# Redesigning a nanobody against a DUF4406 domain-containing protein

The target is a DUF4406 domain-containing protein from Oscillospiraceae, and the sequence shown may be only one domain of it. The binder is a nanobody of 121 residues. Every structure and every ranking below is a structure prediction model's reading of the interface; nothing was measured at the bench.

Target sequence: MQEKRTLYLAGKITGDPYYFTKFYNAQKKLEEGGFIVVNPALLPAEGFTWEAYMRMSGAMLAECAEVCFLPDWKESKGAKYEFGEAMAQNKPFFFFADWERTQEETGKYECTAEKTDKIAFQCFACGKINVFPATHADGNTCKYCGGGLKAIGYAKKTEGSRNAEK

Starting nanobody sequence: DVQLQESGGGSVQAGGSLTLSCTASGLNYRNANMGWYRQAPGKERELIATIAISGDTFYKDSVQGRFIITRDNTGDNTKSTVTLQMNRLKPEDTAVYYCNTYNLTLRRQTWGQGTRVTVSS

In silico complex, binder last:
């Protein structure tokens, strides 16, 4: 059973007119992945100096167990500062693009004997199905419990998942 | 279960080089960041180098340009080896060095036992 952990979300806010939606969408995906997300984009859009926003965000980062960086973080002075803080505070961190890649293969799939570009695995320990792209299929462990995996065929998207994708 | 085997520590004079190695068994390297921490006497353990799943590397300012982290993803699929090449060593680099993995899927860190590095003037 995975322990839920607090996660600070870092990325570009200043100069991005769509920053709220970007952070919100990432937050929802991370929450579905079992994180408790602290989202600085929920702070009021105005009313404070940049320095005040950074102090409030700094407190949020300090209280979280981990930090996740959105793909655009290198374009942001604030997010680059927060990267330095994560390093200085020895906080575990990861990149949203890396994490999302590991999650995209857990969409709704069904096993098939016909070759596809996805391979289905069953966990020996918890029995859950894991799907990975054929190009990166070897060497994985169960996404849910860390147990060993056995290839059981190829995977293809179910009809319901196709309609829900967009 | 992830198991870490560290090697390569020892004593060297200032200006010298050492290579640390860490082999992780039972690790899916496609789901884990790997890195190195160190702990000097009387100090807190600090993160000094990380290699992300993407292969991108990140370094603490104090070692940037002197240390190089690499990961060997060829060979045995059930193992991943991360290496820390330490160049132009200084006495302040003296510490116990710990290999670390961070599995993004499990949200779990695993630590090695540590290997001692001593840099003398």
């Amino acid at each position: 059973m995975q322990e839920k952990r607090t996660l600070y979300l870092a990325g570009k806010i200043t100069g991005d007119p769509y920053y709220f939606t970007k952070f919100y969408n990432a937050q929802k995906k991370l929450e579905e992945g079992g994180f408790i997300v602290v989202n600085p984009a929920l702070l009021p859009a105005e009313g404070f100096t940049w320095e005040a926003y950074m102090r409030m965000s700094g407190a949020m980062l300090a209280e979280c167990a981990e930090v996740c960086f959105l793909p655009d973080w290198k374009e942001s002075k604030g997010a680059k500062y927060e990267f330095g803080e994560a390093m200085a505070q020895n906080k575990p961190f990861f990149f949203f693009a890396d994490w999302e890649r590991t999650q995209e293969e857990t969409g709704k799939y069904e096993c098939t004997a016909e070759k596809t570009d996805k391979i289905a695995f069953q966990c020996f320990a918890c029995g859950k199905i894991n799907v990975f792209p054929a190009t990166h299929a070897d060497g994985n462990t169960c996404k849910y419990c860390g147990g060993g995996l056995k290839a059981i065929g190829y995977a293809k998207k179910t009809e319901g998942s196709r309609n829900a994708e967009k | 279960d992830v198991q870490l085997q560290e090697s390569g520590g020892g004593s060297v004079q200032a200006g010298g080089s050492l290579t640390l190695s860490c082999t992780a068994s039972g690790l899916n390297y496609r789901n884990a960041n790997m890195g190195w921490y160190r702990q000097a006497p009387g100090k807190e353990r600090e993160l000094i180098a990380t290699i992300a799943i993407s292969g991108d590397t990140f370094y603490k300012d104090s070692v940037q340009g002197r240390f190089i982290i690499t990961r060997d993803n060829t060979g045995d699929n059930t193992k991943s080896t991360v290496t820390l090449q330490m160049n132009r060593l200084k006495p302040e680099d003296t510490a116990v060095y710990y290999c670390n993995t961070y599995n993004l899927t499990l949200r779990r860190q695993t630590w090695g036992q540590g290997t001692r590095v001593t840099v003398s003037s």

Both chains are numbered sequentially from their first residue. The modelled site on the target centers on a strand with three consecutive aromatic residues, Phe93, Phe94 and Phe95. Helical residues flank it, among them Phe83, Met87, Asp98, Trp99 and Thr102, and loops near Arg5, Asn90 and Tyr144 complete the surface. In the starting design, the binder's CDR2 lay over the aromatic strand, with Thr50 against Phe93, Ala52 against Phe95, and Phe58 against Trp73, Phe83 and Phe95. From CDR3, Tyr102 hydrogen-bonded to Glu66, Leu104 packed against Phe94, Asp98 and Trp99, and Arg107 reached the target's N-terminal strand and the loop near Phe35. In CDR1, Asn31 touched Thr102.

1. The first variant carried methionine in place of Ala52, in CDR2. Its affinity probably rose above that of the starting design, so the replacement was carried forward. Alanine had met only Phe95, whereas methionine lay against Phe93, Phe94 and Phe95. The likely reason is reach, since a longer nonpolar side chain can cover more of an aromatic surface. The binder's pose also shifted, bringing Phe58 onto Phe93 and Tyr102 onto Phe94, so the gain may not belong to the new side chain alone.

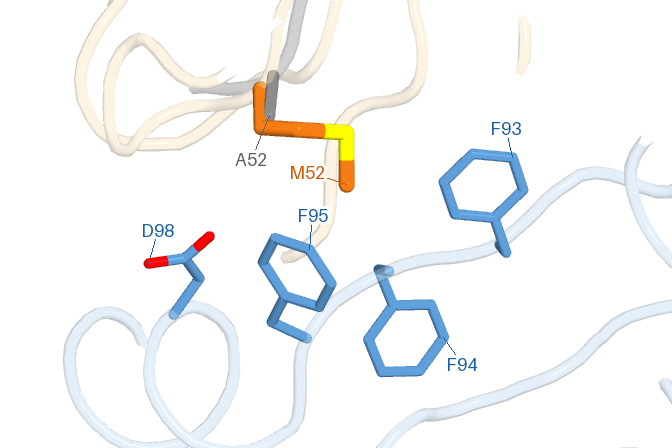
Methionine in place of Ala52, near target Phe93, Phe94, Phe95 and Asp98; the old side chain is gray, the new one orange and the target's residues blue. Only one of the repeated predictions is pictured each time, with dashes for its possible hydrogen bonds; a bond that most other predictions lack is treated as absent in the text.

2. The next variant put tyrosine in place of Thr50, also in CDR2. Per the model, binding moved downward relative to the best design so far, which stayed as it was. Tyrosine still packed against Phe93, as threonine had, but two hydrogen bonds disappeared elsewhere: one from Lys60 to Asn90 and one from the backbone of Arg107 to Arg5. Perhaps the bulkier ring could be fitted here only at the expense of its surroundings.

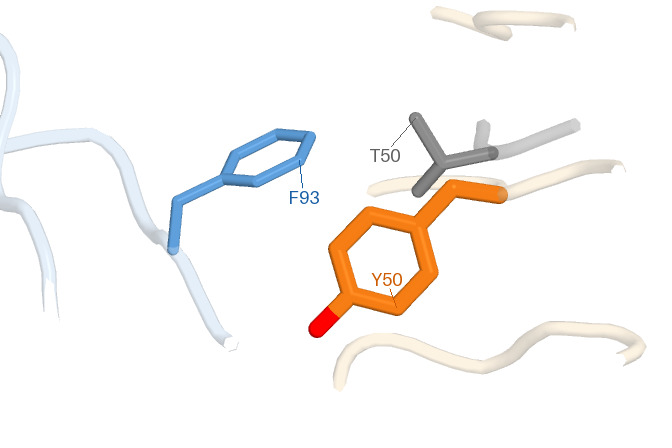
Tyrosine in place of Thr50, with target Phe93.

3. Four replacements came together here: tyrosine in place of Asn31, phenylalanine in place of Met52, lysine in place of Ser54 and serine in place of Thr105. The variant was expected to weaken the complex badly, and it was set aside. Tyr31 actually gained contacts, with Lys143 and a hydrogen bond to Glu105. Phe52, however, lost Phe94, Thr50 and Phe58 both came away from Phe93, and Ser105 made only slight contact with the target. Lys54 sat close to the target's Arg101, where like charges probably repelled, though the set cannot show how much that mattered.

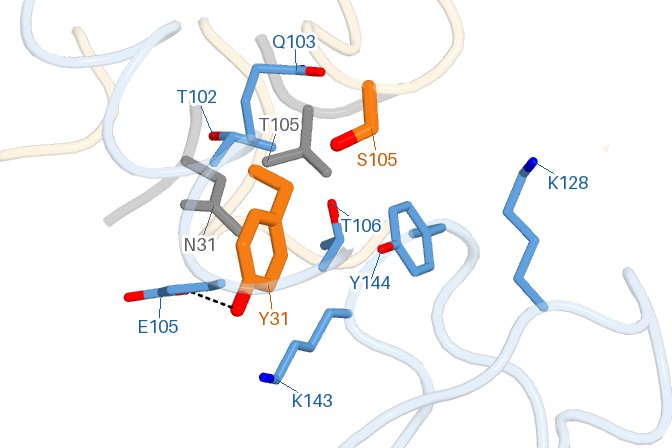
Tyrosine in place of Asn31 and serine in place of Thr105, near target Thr102, Glu105, Lys143 and Tyr144.

4. This variant combined valine in place of Met52, isoleucine in place of Asp56 and phenylalanine in place of Leu106. Its target affinity was predicted to be lower than that of the best design so far, which was kept. Val52 reached only Phe95, plausibly because it is shorter than methionine. Ile56 made no steady contact, and Asp56 had made little. In CDR3, Phe106 moved to Phe132, giving up Leu106's packing on Tyr144 and its backbone hydrogen bond to Gln2. The three effects cannot be separated.

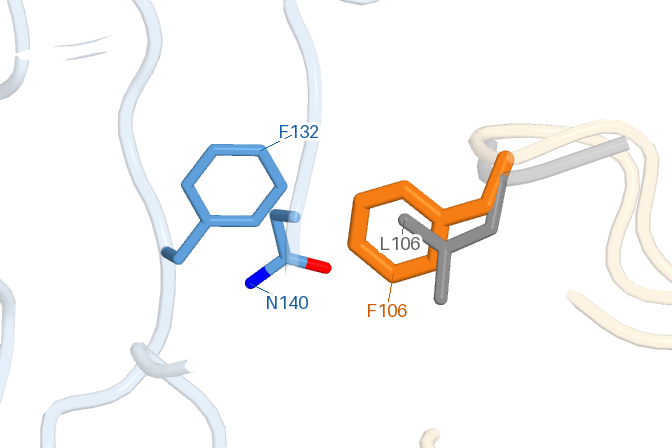
Phenylalanine in place of Leu106, with the old binder laid onto the new pose, near target Phe132 and Asn140.

5. Here isoleucine replaced Asn31, histidine replaced Tyr102, tyrosine replaced Thr105 and glycine replaced Arg107. Together they were predicted to yield a binder equivalent to the best design so far, and they were not carried forward. The result is surprising, because Arg107 had made hydrogen bonds to Gln2, Gly33, Gly34 and Arg5 and had packed against Phe35, while Gly107 made only slight contact with Arg5. His102 kept the hydrogen bond to Glu66, and Tyr105 added Thr102 to its contact with Tyr144. The pose shifted too, and the contacts do not settle what offset the loss.

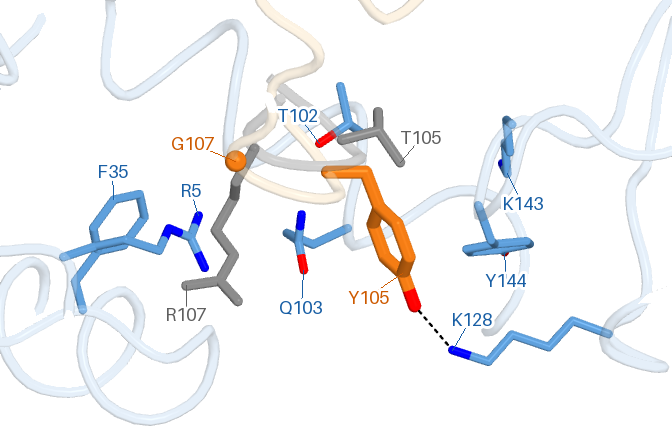
Tyrosine in place of Thr105 and glycine in place of Arg107, near target Arg5, Phe35, Thr102 and Tyr144.

6. This set placed tyrosine at Thr50, isoleucine at Leu104, lysine at Arg107 and phenylalanine at Arg108. Its affinity probably sank far below that of the best design so far, which stayed in place. The model could not settle on a reliable arrangement, so no new contacts can be compared. At stake were Leu104's packing on Phe94, Asp98 and Trp99 and the network around Arg107. Tyrosine at position 50 alone had been predicted to cost less, so the other replacements probably added to the damage, but which of them did is unknown.

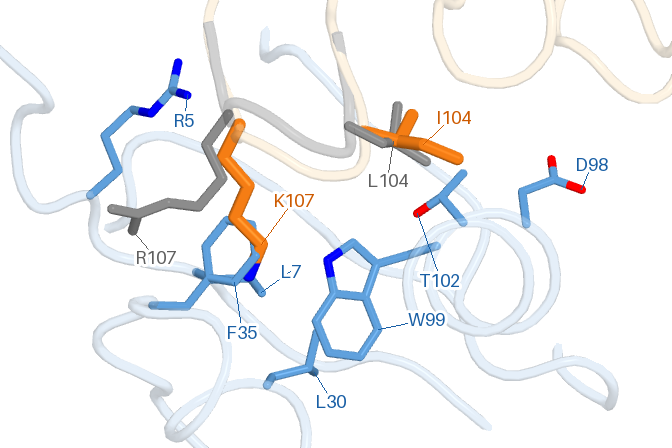
Lysine in place of Arg107 and isoleucine in place of Leu104, with the variant laid onto the earlier design's pose, near target Arg5, Phe35, Asp98 and Trp99.

7. The next variant had leucine in place of Ile53, tyrosine in place of Phe58, valine in place of Tyr59 and glutamine in place of Tyr102. Per the model, binding moved sharply downward, and the set was dropped. Again no dependable placement emerged. Before the change, Phe58 had packed among Trp73, Phe83, Phe93 and Phe95, and Tyr102 had joined Glu66 and Phe94. Adding polar groups at those two places may have hurt, but the model gives no contacts to test that.

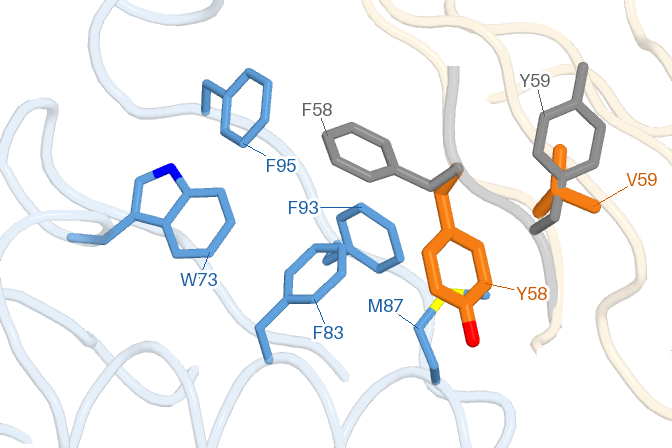
Tyrosine in place of Phe58 and valine in place of Tyr59, with the variant laid onto the earlier design's pose, near target Trp73, Phe83, Met87, Phe93 and Phe95.

8. Glycine replaced Arg30, leucine replaced Ile53, leucine replaced Phe58 and methionine replaced Leu106. The set was expected to leave the complex essentially unchanged, and the best design so far was retained. Leu58 kept all four aromatic neighbors of Phe58, and Leu53 stayed against Asp98, which suggests that nonpolar character matters more than a ring at position 58. Met106 touched Lys143, Tyr144 and Cys145. Lys60 lost its hydrogen bonds to Met87 and Asn90, while the backbones of Ser54 and Thr105 gained bonds to Asp98 and Gln2.

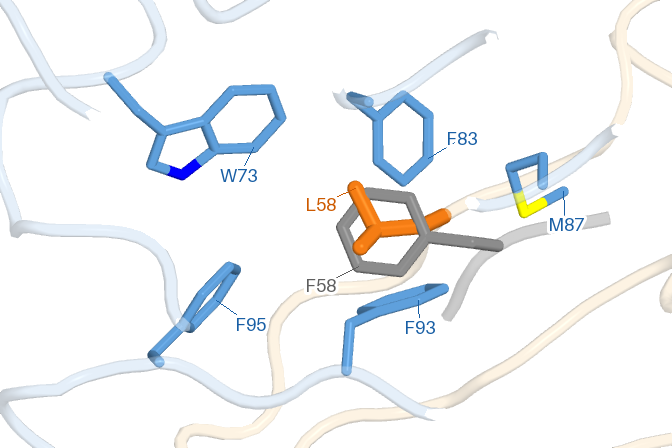
Leucine in place of Phe58, near target Trp73, Phe83, Met87, Phe93 and Phe95.

9. Three replacements followed: glutamate in place of Asp56, phenylalanine in place of Tyr102 and asparagine in place of Arg107. The variant's target affinity was predicted to be higher, and all three were carried forward. Glu56 formed a salt bridge with Lys74, probably because it is longer than aspartate. Phe102 gave up the hydrogen bond to Glu66 but packed against Glu66, Pro92 and Phe94. Asn107 made fewer contacts than arginine, keeping Phe35 and the backbone of Gly33 and adding a hydrogen bond to Trp99. The set does not show which change counted most.

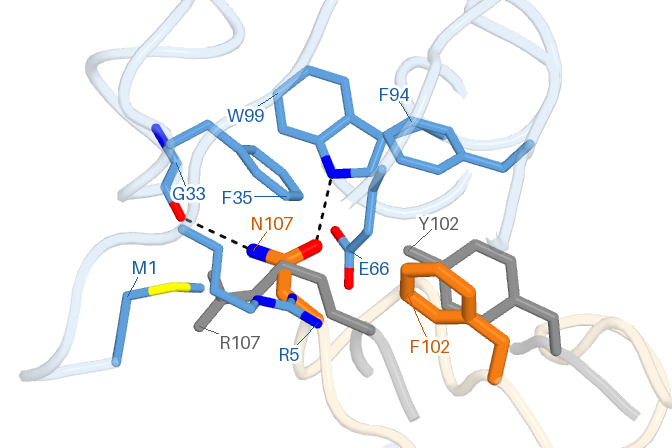
Asparagine in place of Arg107 and phenylalanine in place of Tyr102, near target Arg5, Gly33, Phe35, Glu66, Phe94 and Trp99.

10. Aspartate replaced Asn28, tyrosine replaced Asn31, valine replaced Thr50 and glutamate replaced Gln109. Together they were predicted to yield a tighter binder, which became the best design so far. Tyr31 packed against Thr102 and Glu105 and hydrogen-bonded to Glu105. Val50 held its place on Phe93. Glu109 exchanged a hydrogen bond with Glu66 for a salt bridge with Arg5, an exchange that opposite charges would favor. Asp28 made no steady contact. The credit belongs to the group, since no single change was isolated.

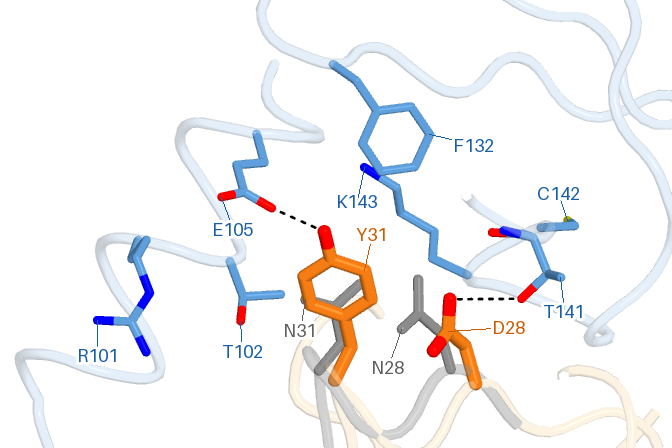
Tyrosine in place of Asn31 and aspartate in place of Asn28, near target Arg101, Thr102, Glu105 and Lys143.

11. This variant carried isoleucine in place of Leu27, alanine in place of Tyr31, aspartate in place of Val50 and valine in place of Ile53. Its affinity probably sank below that of the best design so far, which was left unchanged. Ala31 lost Glu105 entirely and kept only a trace of Thr102. Asp50 made little contact with Phe93, as might be expected of a charged group facing an aromatic ring. Val53 still packed against Asp98, and Ile27 only grazed Lys143. The shares of the loss remain unknown.

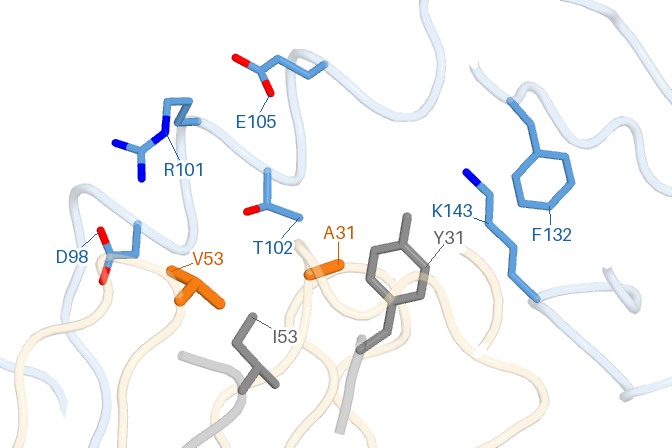
Alanine in place of Tyr31 and valine in place of Ile53, near target Asp98, Thr102, Glu105 and Lys143.

12. A single replacement came next, phenylalanine in place of Tyr59 in CDR2. Per the model, binding moved neither up nor down, and the best design so far stood. Both side chains made only marginal contact with Met87, so the tyrosine's hydroxyl group probably contributes little at this edge of the interface.

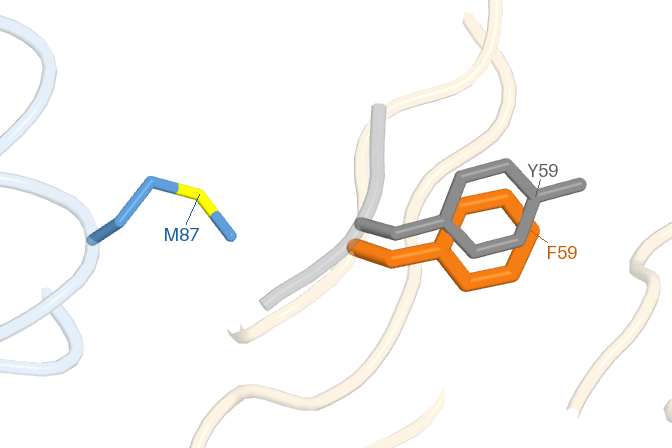
Phenylalanine in place of Tyr59, near target Met87.

13. Tryptophan in place of Phe58 was also tried alone. It was expected to weaken the complex greatly, and it was not kept. Phe58 had packed against Phe83, Phe93 and Phe95; Trp58 held Phe83 and picked up Met87 but left the two strand phenylalanines. The pocket is probably too snug for the larger side chain. Glu46 also lost Asn90, and the backbone of Thr105 lost its hydrogen bond to Gln103.

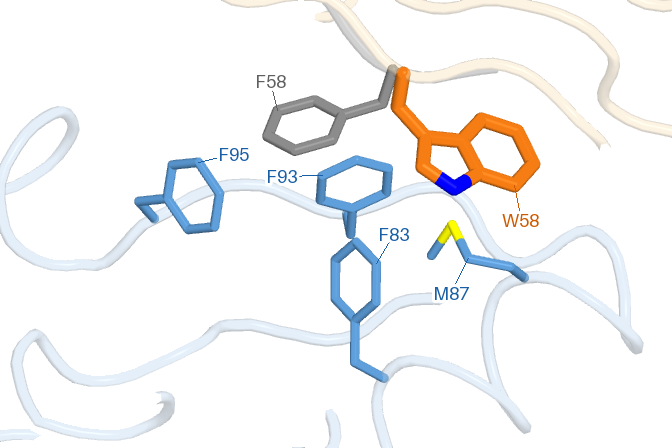
Tryptophan in place of Phe58, near target Phe83, Met87, Phe93 and Phe95.

14. The next single replacement was proline in place of Glu56. The variant's target affinity was predicted to be lower, so Glu56 remained. Proline has no charge to pair with Lys74, and it touched Phe95 only lightly; the lost salt bridge is the likeliest reason. New contacts from Met52 to Phe94 and from Ser54 to Asp98 evidently did not compensate, and the same two contacts from Glu46 and Thr105 vanished as in the previous variant.

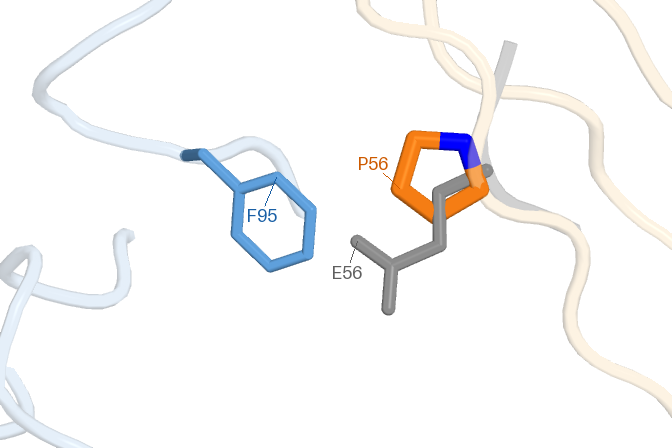
Proline in place of Glu56, with the old binder laid onto the new pose, near target Phe95.

15. Three CDR1 replacements were combined: arginine in place of Leu27, valine in place of Arg30 and glycine in place of Tyr31. They were predicted to yield a much looser binder, and none was kept. Arg27 did find new partners, hydrogen-bonding to the backbone of His136 and Asp138. Val30, however, lost Arg30's hydrogen bond to Asn140, and Gly31, with no side chain, lost everything Tyr31 had made with Thr102 and Glu105. Those losses probably outweighed the gain, though contacts in CDR3 also thinned.

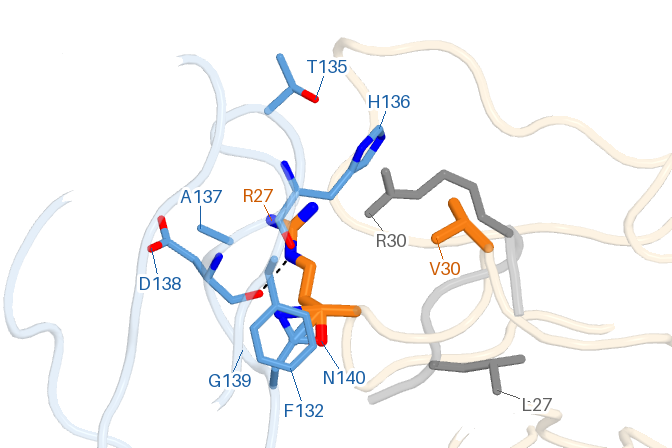
Arginine in place of Leu27 and valine in place of Arg30, with the old binder laid onto the new pose, near target His136, Asp138 and Asn140.

16. Serine in place of Thr105, asparagine in place of Arg108 and asparagine in place of Glu109 were tested together in CDR3. The variant's affinity probably stayed level with that of the best design so far, which was not replaced. Ser105 kept the backbone hydrogen bond to Gln103 and formed another to Thr106. Asn109 traded the salt bridge with Arg5 for a hydrogen bond to Glu66, so one polar link may have stood in for the other. Position 108 touched the target only faintly before and after.

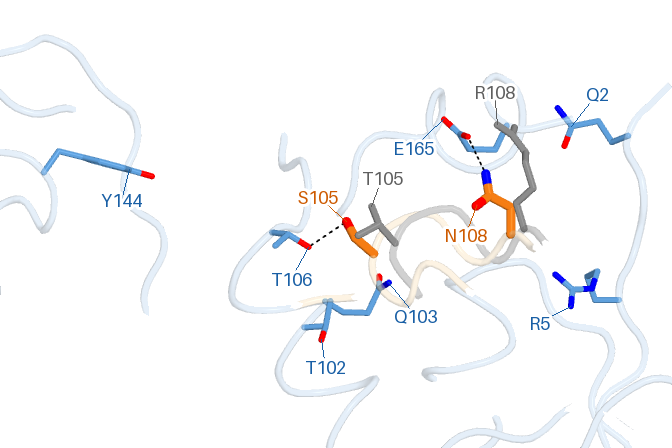
Serine in place of Thr105 and asparagine in place of Arg108, near target Gln2, Arg5, Gln103, Thr106 and Tyr144.

17. The last variant had leucine in place of Arg30, isoleucine in place of Asn103 and isoleucine in place of Thr105. Per the model, binding moved sharply downward, and the set was rejected. Leu30 lost the hydrogen bond to Asn140, and Ile105 kept Thr106 but lost Lys143 and the backbone bond to Gln103. Asn103 had barely met Lys143, and Ile103 made no steady contact. Nonpolar side chains probably suit this polar rim poorly, although the three changes were never separated.

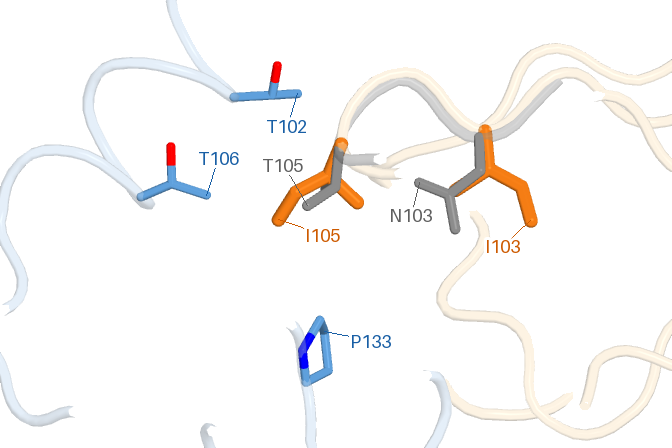
Isoleucine in place of Thr105 and of Asn103, with the old binder laid onto the new pose, near target Thr102, Thr106 and Pro133.

The overall best is therefore the design from the tenth variant. It differs from the start by Asp28, Tyr31, Val50, Met52, Glu56, Phe102, Asn107 and Glu109, and it is predicted to bind far better than the starting design, through an interface the model places with confidence.

Final nanobody sequence: DVQLQESGGGSVQAGGSLTLSCTASGLDYRYANMGWYRQAPGKERELIAVIMISGETFYKDSVQGRFIITRDNTGDNTKSTVTLQMNRLKPEDTAVYYCNTFNLTLNRETWGQGTRVTVSS

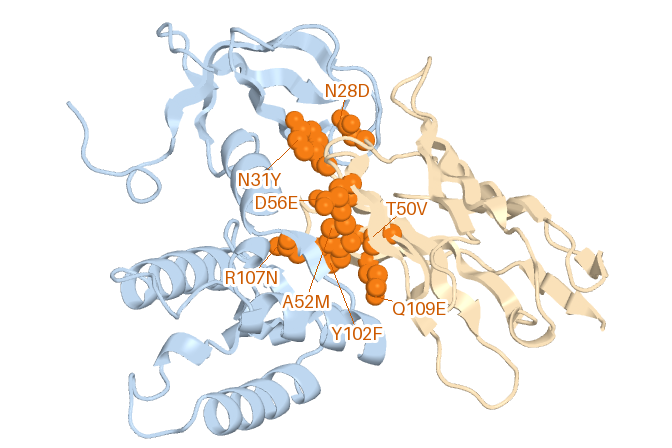
The whole final complex, with the target in pale blue, the binder in pale orange and the side chains that differ from the start as orange spheres.

What the predictions favor is a nonpolar center with well-matched polar contacts around it. The center is the Phe93 to Phe95 strand. Position 52 favors a long, flexible nonpolar side chain: methionine beat alanine directly, while phenylalanine and valine appeared only in losing sets. Position 58 needs a nonpolar side chain of moderate size. Phenylalanine served well, leucine was tolerated in a mixed set, and tryptophan alone was costly. At position 50 a small side chain seems best, since tyrosine alone lowered the prediction and aspartate sat in a losing set. Leu104 spans Phe94, Asp98 and Trp99 and is worth keeping, though its one replacement was never isolated.

Around that center, position 56 favors a glutamate that can reach Lys74, and proline there was predicted to hurt. Tyr31 offers both a ring and a hydrogen bond near Thr102 and Glu105, but tyrosine appeared in one losing set as well as the winning one, so its value depends on company or remains unproven. Phe102 and Asn107 came in with a winning group and carry the same doubt. Positions 59 and 109 look forgiving, the latter judged only from a mixed set. The things to avoid are oversized rings at positions 50 and 58, a positive charge near Arg101, and, more tentatively, nonpolar replacements at Arg30.